# Side-chain swaps in a minibinder against a bacterial nucleotidyltransferase

The starting design is a 77-residue, three-helix minibinder that lies against a largely helical surface of a bacterial nucleotidyltransferase. All structures and binding outcomes here are computed, and none is measured.

Target sequence: MDVVSHDLLKFARLLNSRNGYVLEQLLSPLVVMTTAVHAELTSLAPRLITRHHAHHYLRFAATQEKLYARTGQLKPALYTLRVLLTGIHLMRTGRLETDLGVLGAKLAYVPDLIAAKREAEQVPLPAGAAQRLATDVPRLRAELEAARDASTLPDHADPAAVDALHDLVVRARLG

Starting binder: SEEERKRAVKLAKETAILLVIVLTALLQDETDPNSEIYQAAENAIDGLHYVQFPEEEDVEEAVKNAKKLMLELIKAL

Modelled complex:
């Protein structure tokens, strides 16, 4: 076994303890309602966010864009838009916003896409949306790259915040 | 109530994005992006990105898949 981050291994072992109890607490819509864990993660996030986070948004957007090109399906188109817009917002503000209705307010066709997705999982795009996406996706990708390069976010997470993160996971396991 | 359920779904989506932030921070010092462990972490991050849609049924399935990918990351360690 080559080099594994000590912090990653410690975090993973804590998440898996008690048969995945902490992971269940963090990701279950039925359990996570207004938990102190969510609030503490939210408070730590500004000190954990780096410019490197744009990489994962760009990577996921590229994957979804390829899927959209092959299938013409609404779902990967929405994923592409959401990830690019979320990444741009994160690089510019250091804050999380995941609601495409909020993030995409300046894109007039986005409400129609959201409404169409609610109708069915496998829905073709509303009329005109494909042309708008063909223009906007490359522009938003370039905008995310520019936002990463111009971002005031640090290159590395705050070590004290990483320590606090491990303490949080320990407490969530016990709680 | 439906408002409590919508809020829980929103919290799950925000938690998933917070976990992307956490995993990215923990991976910043990994030296081999082609390693099994790094790739498993990238897969877990992808799974967490899928949690972002607003419909409860979509979110529940996406959360189930993200948990599976997180467990696969844990096993690779």
């Amino acid at each position: 076994m080559d080099v594994v981050s000590h912090d990653l291994l410690k975090f993973a072992r804590l998440l898996n303890s008690r048969n995945g109890y902490v992971l269940e607490q963090l990701l279950s819509p039925l359990v996570v309602m207004t938990t102190a864990v969510h609030a503490e993660l939210t408070s730590l996030a500004p000190r954990l966010i780096t410019r490197h986070h744009a990489h994962h948004y760009l990577r996921f957007a590229a994957t979804q864009e390829k899927l959209y090109a092959r299938t013409g399906q609404l779902k990967p188109a929405l994923y592409t838009l959401r990830v690019l817009l979320t990444g741009i917002h994160l690089m510019r503000t250091g804050r999380l916003e995941t609601d495409l209705g909020v993030l995409g307010a300046k894109l007039a066709y986005v409400p129609d896409l959201i409404a169409a997705k609610r109708e069915a999982e496998q829905v073709p795009l509303p009329a005109g949306a494909a042309q708008r996406l063909a223009t906007d996706v490359p522009r938003l990708r370039a905008e995310l790259e520019a936002a990463r390069d111009a971002s005031t976010l640090p290159d590395h997470a705050d070590p004290a915040a990483v320590d606090a993160l491990h303490d949080l996971v320990v407490r969530a396991r016990l709680g | 109530s439906e408002e409590e359920r919508k809020r829980a779904v929103k919290l799950a989506k925000e938690t998933a994005i917070l976990l992307v932030i956490v995993l990215t921070a923990l991976l910043q010092d990994e030296t081999d992006p082609n390693s099994e462990i790094y790739q498993a972490a990238e897969n877990a991050i992808d799974g967490l990105h899928y949690v972002q849609f607003p419909e409860e049924e979509d979110v529940e399935e996406a959360v189930k898949n993200a948990k599976k990918l997180m467990l696969e990351l844990i096993k690779a360690l």

The binder's first helix sets Leu18, Ile21 and Val22 against a nonpolar surface that includes target Leu41, Leu48, Ile49 and Leu165. The second runs along target His56, Arg59, Phe60 and Tyr79, and the third covers target Leu23 and Leu27. Each variant is compared with the template, the best design so far, which at first is this one.

1. The first variant swaps binder Glu42 to Val, Tyr50 to Ala and Leu71 to Arg. Glu42 forms a salt bridge with target Arg59, Tyr50 meets target Phe60, Gln64 and Tyr79, and Leu71 rests on target Leu23. Predicted affinity is about unchanged. Val42 still touches Arg59, Ala50 only grazes the two aromatic rings, and Arg71 has no lasting partner, so none of the original side chains appears essential.

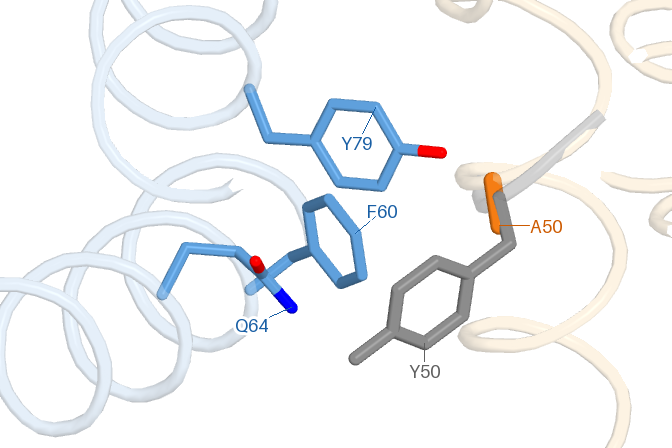
Binder Tyr50 to Ala, with the old side chain gray, the new one orange, and target Phe60, Gln64 and Tyr79 blue. In every panel, a dashed line is a polar contact in that particular model; the text goes by what most predictions agree on, which may be fewer bonds.

2. Binder Ile37, which touches target Val4, is swapped to Tyr. The variant ranks level with the template. The pose shifts and the tyrosine finds no steady contact, suggesting that the contact with Val4 contributes little.

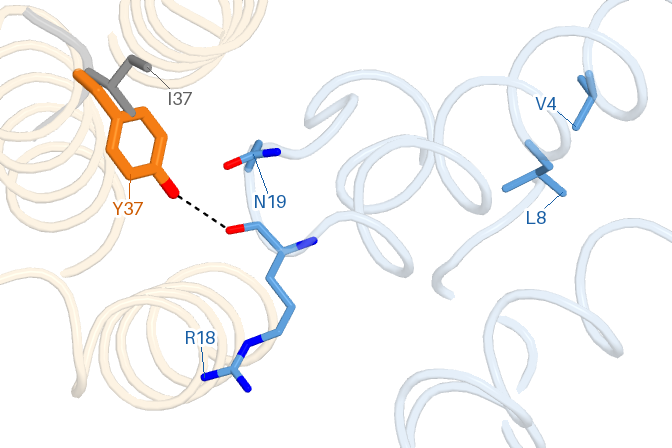
Binder Ile37 to Tyr, with target Val4, Leu8, Arg18 and Asn19.

3. Three binder swaps come together: Leu19 to Val, Glu55 to Gln and Leu77 to Gln. Leu19 lies against target Leu27, Glu55 brushes target Arg118, and Leu77 meets target Leu8 and Leu9. The result is a large predicted loss. The binder cannot be placed reliably, so there are no new contacts to interpret. Reduced nonpolar packing is a possible cause, but no single swap can be blamed.

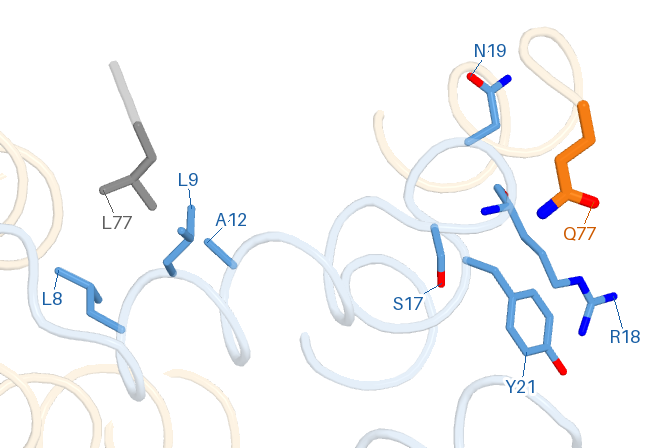
Binder Leu77 to Gln, laid onto the template's pose, with target Leu8, Leu9 and Ala12.

4. This variant swaps binder Ile21 to Val and Ile45 to Thr. Ile21 sits among target Leu48, Ile49, His53 and Leu96, while Ile45 leans on target His56. Predicted affinity falls. In a shifted pose, Val21 keeps only Ile49 and His53, and Thr45 hardly reaches His56. Both swaps remove nonpolar surface, though this variant alone cannot separate their effects.

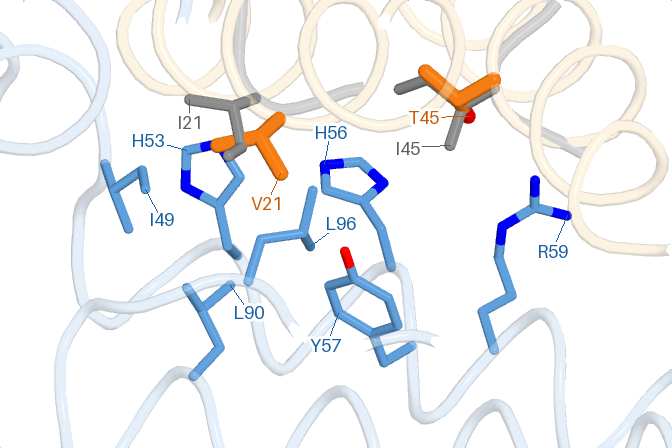
Binder Ile21 to Val and Ile45 to Thr, with target Ile49, His53, His56 and Leu96.

5. The binder swaps are Ile21 to His, Asp29 to Ser and Gln52 to Asp. Ile21 occupies its mostly nonpolar pocket, Asp29 skims target His156, and Gln52 has no steady partner. The variant comes out behind in the prediction. The binder moves, His21 hydrogen-bonds to target Tyr57 but leaves target Leu48 and Ile49, and Asp52 pairs with target Lys117. A polar ring may suit the pocket poorly, although the other swaps could contribute.

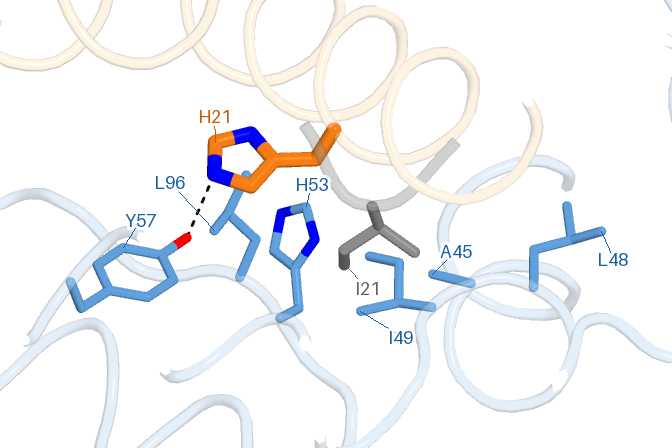
Binder Ile21 to His, with target Leu48, Ile49, His53, Tyr57 and Leu96.

6. Binder Tyr50 to Met replaces a ring that lies against target Phe60 and Tyr79 and hydrogen-bonds to target Gln64. The prediction hardly moves. Methionine keeps both aromatic neighbors and gives up Gln64, so that hydrogen bond seems dispensable.

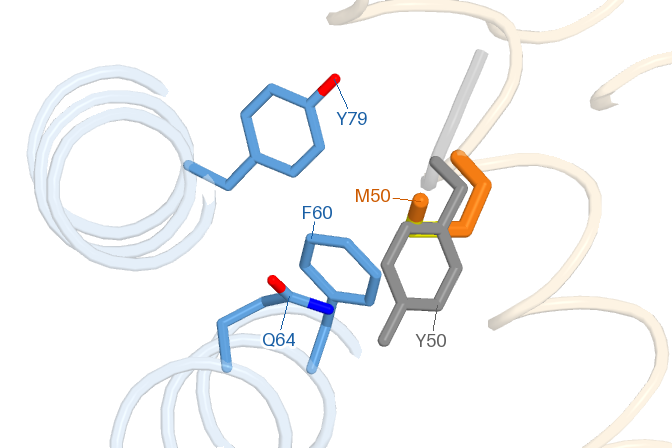
Binder Tyr50 to Met, with target Phe60, Gln64 and Tyr79.

7. Next come binder Gln28 to Gly, Tyr50 to Glu and Gln52 to Glu. Gln28 touches target His156 and hydrogen-bonds to the backbone of target Ala157, Tyr50 lies on the aromatic pair, and Gln52 lacks a regular contact. This variant is predicted to bind far more weakly. No dependable pose emerges to explain why. Losing a loop anchor while adding charge to an already acidic helix may be too much in combination.

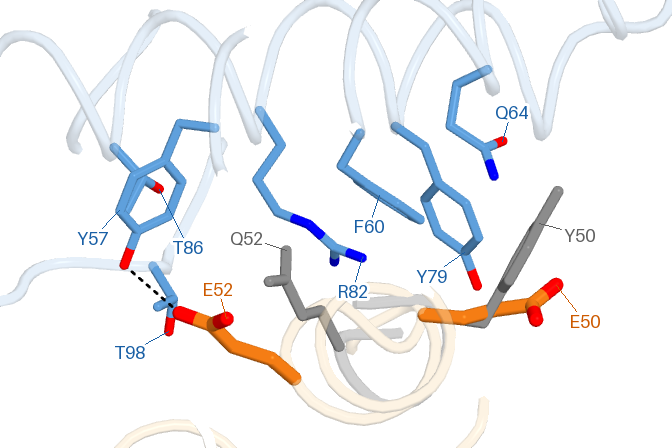
Binder Tyr50 to Glu and Gln52 to Glu, with target Tyr57, Phe60, Tyr79 and Arg82.

8. Binder Gln28 to Arg is combined with Asp46 to Glu and Asp58 to Gly. Gln28 holds the target's His156 loop, while Asp46 and Asp58 form salt bridges with target Arg59 and Lys117, respectively. The variant ranks lower. The pose shifts, the loop contact and both bridges disappear, and Arg28 ends up near target Arg59. Charge repulsion and lost polar anchors are both plausible causes.

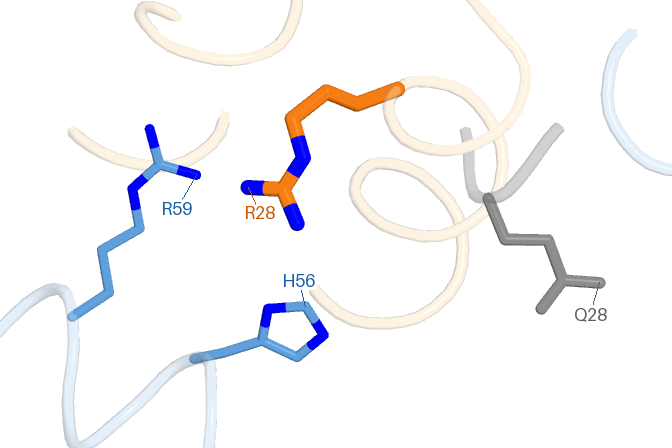
Binder Gln28 to Arg, with the old binder laid onto the new pose beside target His56 and Arg59.

9. Binder Ile21 to Val now appears alone, in the pocket lined by target Leu48, Ile49, His53 and Leu96. Predicted affinity holds about steady. Valine keeps all these neighbors and adds target Ala45, so a smaller aliphatic side chain seems to fit. The loss in variant 4 therefore points to Ile45 to Thr, alone or in combination with the valine.

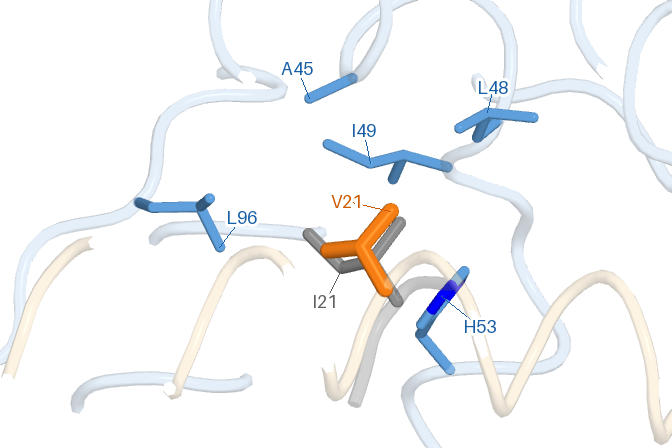
Binder Ile21 to Val, with target Ala45, Leu48, Ile49, His53 and Leu96.

10. Binder Tyr50 to Glu is also tried alone, removing the ring from target Phe60, Gln64 and Tyr79. There is no clear predicted gain or loss. Glutamate retains only Phe60, yet is tolerated as alanine and methionine are. This swap by itself does not account for variant 7.

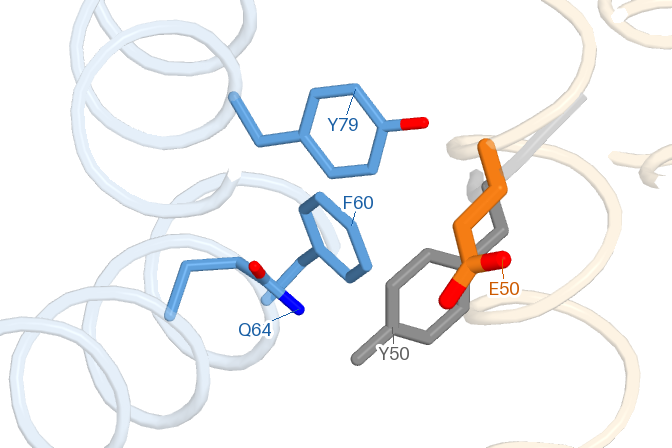
Binder Tyr50 to Glu, with target Phe60, Gln64 and Tyr79.

11. This variant swaps binder Thr15 to Ile, Ile17 to Ala and Glu55 to Asp. Thr15 touches target Leu26, Ile17 meets target Leu96 and Thr98, and Glu55 brushes target Arg118. Predicted affinity rises, and the variant becomes the template. In a shifted pose, Ile15 rests on target His38, Ala17 only grazes Leu96, and Asp55 forms a salt bridge with target Arg82. The new bridge or the reseated first helix may help, but the swaps share the credit.

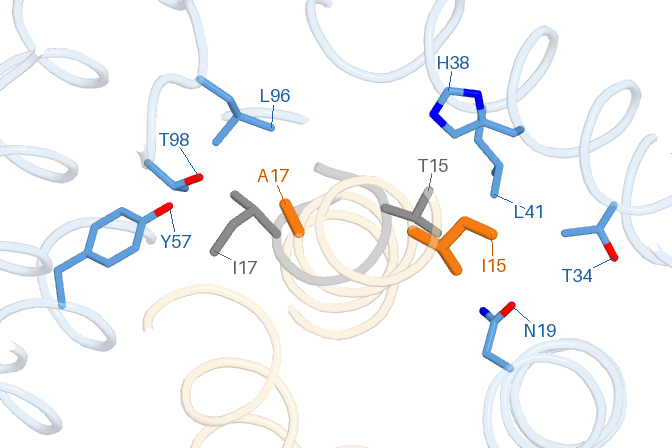
Binder Thr15 to Ile and Ile17 to Ala, with target His38, Leu41, Leu96 and Thr98.

12. Binder Pro54, a loop residue lying against target Tyr79, is swapped to Ala. The variant comes out ahead in the prediction and is carried forward. Ala54 makes only glancing contact with target Tyr79 and Arg82, which does not explain the gain. Removing proline's backbone constraint may let the binder resettle: the pose shifts, binder Asn43 hydrogen-bonds to target Arg59, and binder Ile15 reaches target Met33.

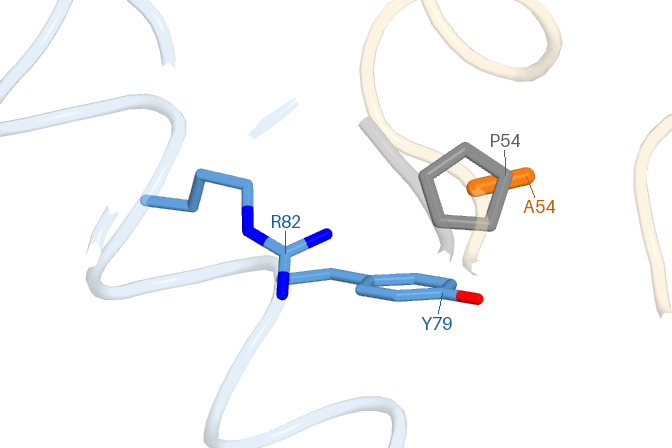
Binder Pro54 to Ala, with target Tyr79 and Arg82.

13. The binder swaps are Phe53 to Leu, Ala54 to Phe and Leu77 to Arg. Phe53 now nestles among target Tyr57, Phe60, Arg82, Val83, Thr86 and Thr98, Ala54 skims target Tyr79 and Arg82, and Leu77 has no steady contact. Predicted affinity falls steeply. In the altered pose, Leu53 packs against only Tyr79 and Arg82, Phe54 meets target Leu23, and Arg77 stays free. Losing the well-enclosed ring at position 53 is a likely cause, though it is not tested alone.

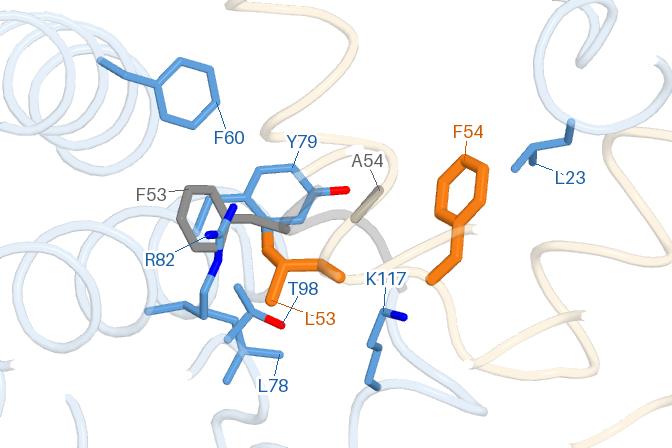
Binder Phe53 to Leu and Ala54 to Phe, with target Leu23, Phe60, Tyr79 and Arg82.

14. Binder His49 to Leu is paired with Asp55 to Glu. His49 lies against target His56, Tyr57 and Phe60, and Asp55 forms salt bridges with target Arg82 and Lys117. The variant is predicted to bind more tightly and becomes the template. Leu49 keeps the same neighbors, while Glu55 keeps both bridges and adds packing against target Lys75, Tyr79 and Lys117. Leucine may suit the aromatic patch better, glutamate's extra reach may help in this pose, or both.

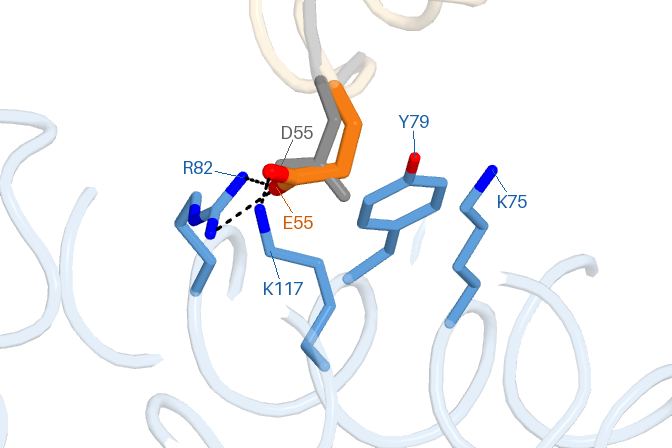
Binder Asp55 to Glu, with target Lys75, Tyr79, Arg82 and Lys117.

15. This variant swaps binder Ile15 to Trp and Leu26 to Trp. Ile15 touches target Met33, and Leu26 fits among target Asn19, Val22, Leu23 and Leu165. The outcome is a predicted loss. Trp15 finds target Val37, His38 and Leu41, but Trp26 touches only target Leu8, and binder Glu55 loses its bridge to target Lys117. The bulky rings probably push the binder out of its earlier seat.

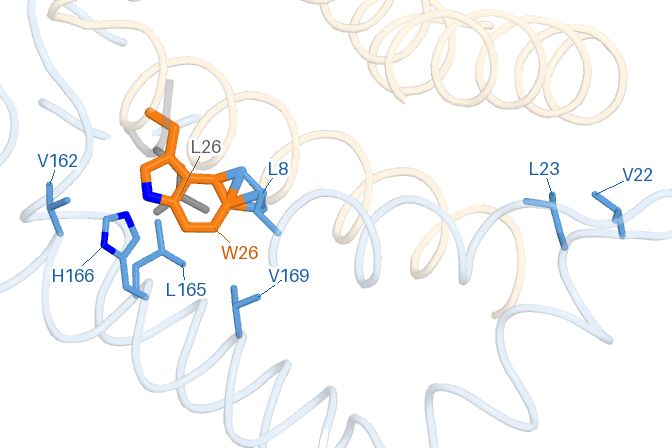
Binder Leu26 to Trp, with target Leu8, Val22, Leu23 and Leu165.

The best design is variant 14, which ranks far higher than the start and has a confidently predicted interface. It carries Thr15 to Ile, Ile17 to Ala, His49 to Leu and Pro54 to Ala, with position 55 back at its original glutamate.

Final binder: SEEERKRAVKLAKEIAALLVIVLTALLQDETDPNSEIYQAAENAIDGLLYVQFAEEEDVEEAVKNAKKLMLELIKAL

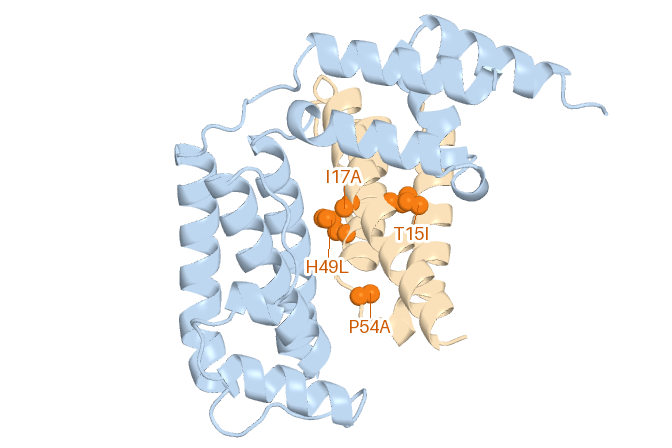
The final complex, with the target pale blue, the binder pale orange, and side chains that differ from the start as orange spheres.

For this target, the predictions favor a nonpolar center bordered by polar anchors. On the binder's first helix, that means Ile or Val at position 21 against target Leu48 and Ile49, Leu at 26, and Ile15 together with a small Ala17. On the second, it means Ile45 against target His56, Leu49 on the aromatic patch, and Phe53 in the pocket beside target Tyr57 and Phe60, followed by Ala rather than Pro at 54. Around the edge, binder Gln28 holds the target backbone, Asp46 pairs with target Arg59, and Glu55 bridges target Arg82 and Lys117.

Binder positions 37, 42, 50 and 71 tolerate the swaps tried, at least in the starting design. The predictions disfavor variants with polar residues at 21 or 45, with Gln28 or Phe53 replaced, with tryptophans at 15 and 26, or with Val19, Gln55 and Gln77 together, although each of these cautions rests on swaps made in combination.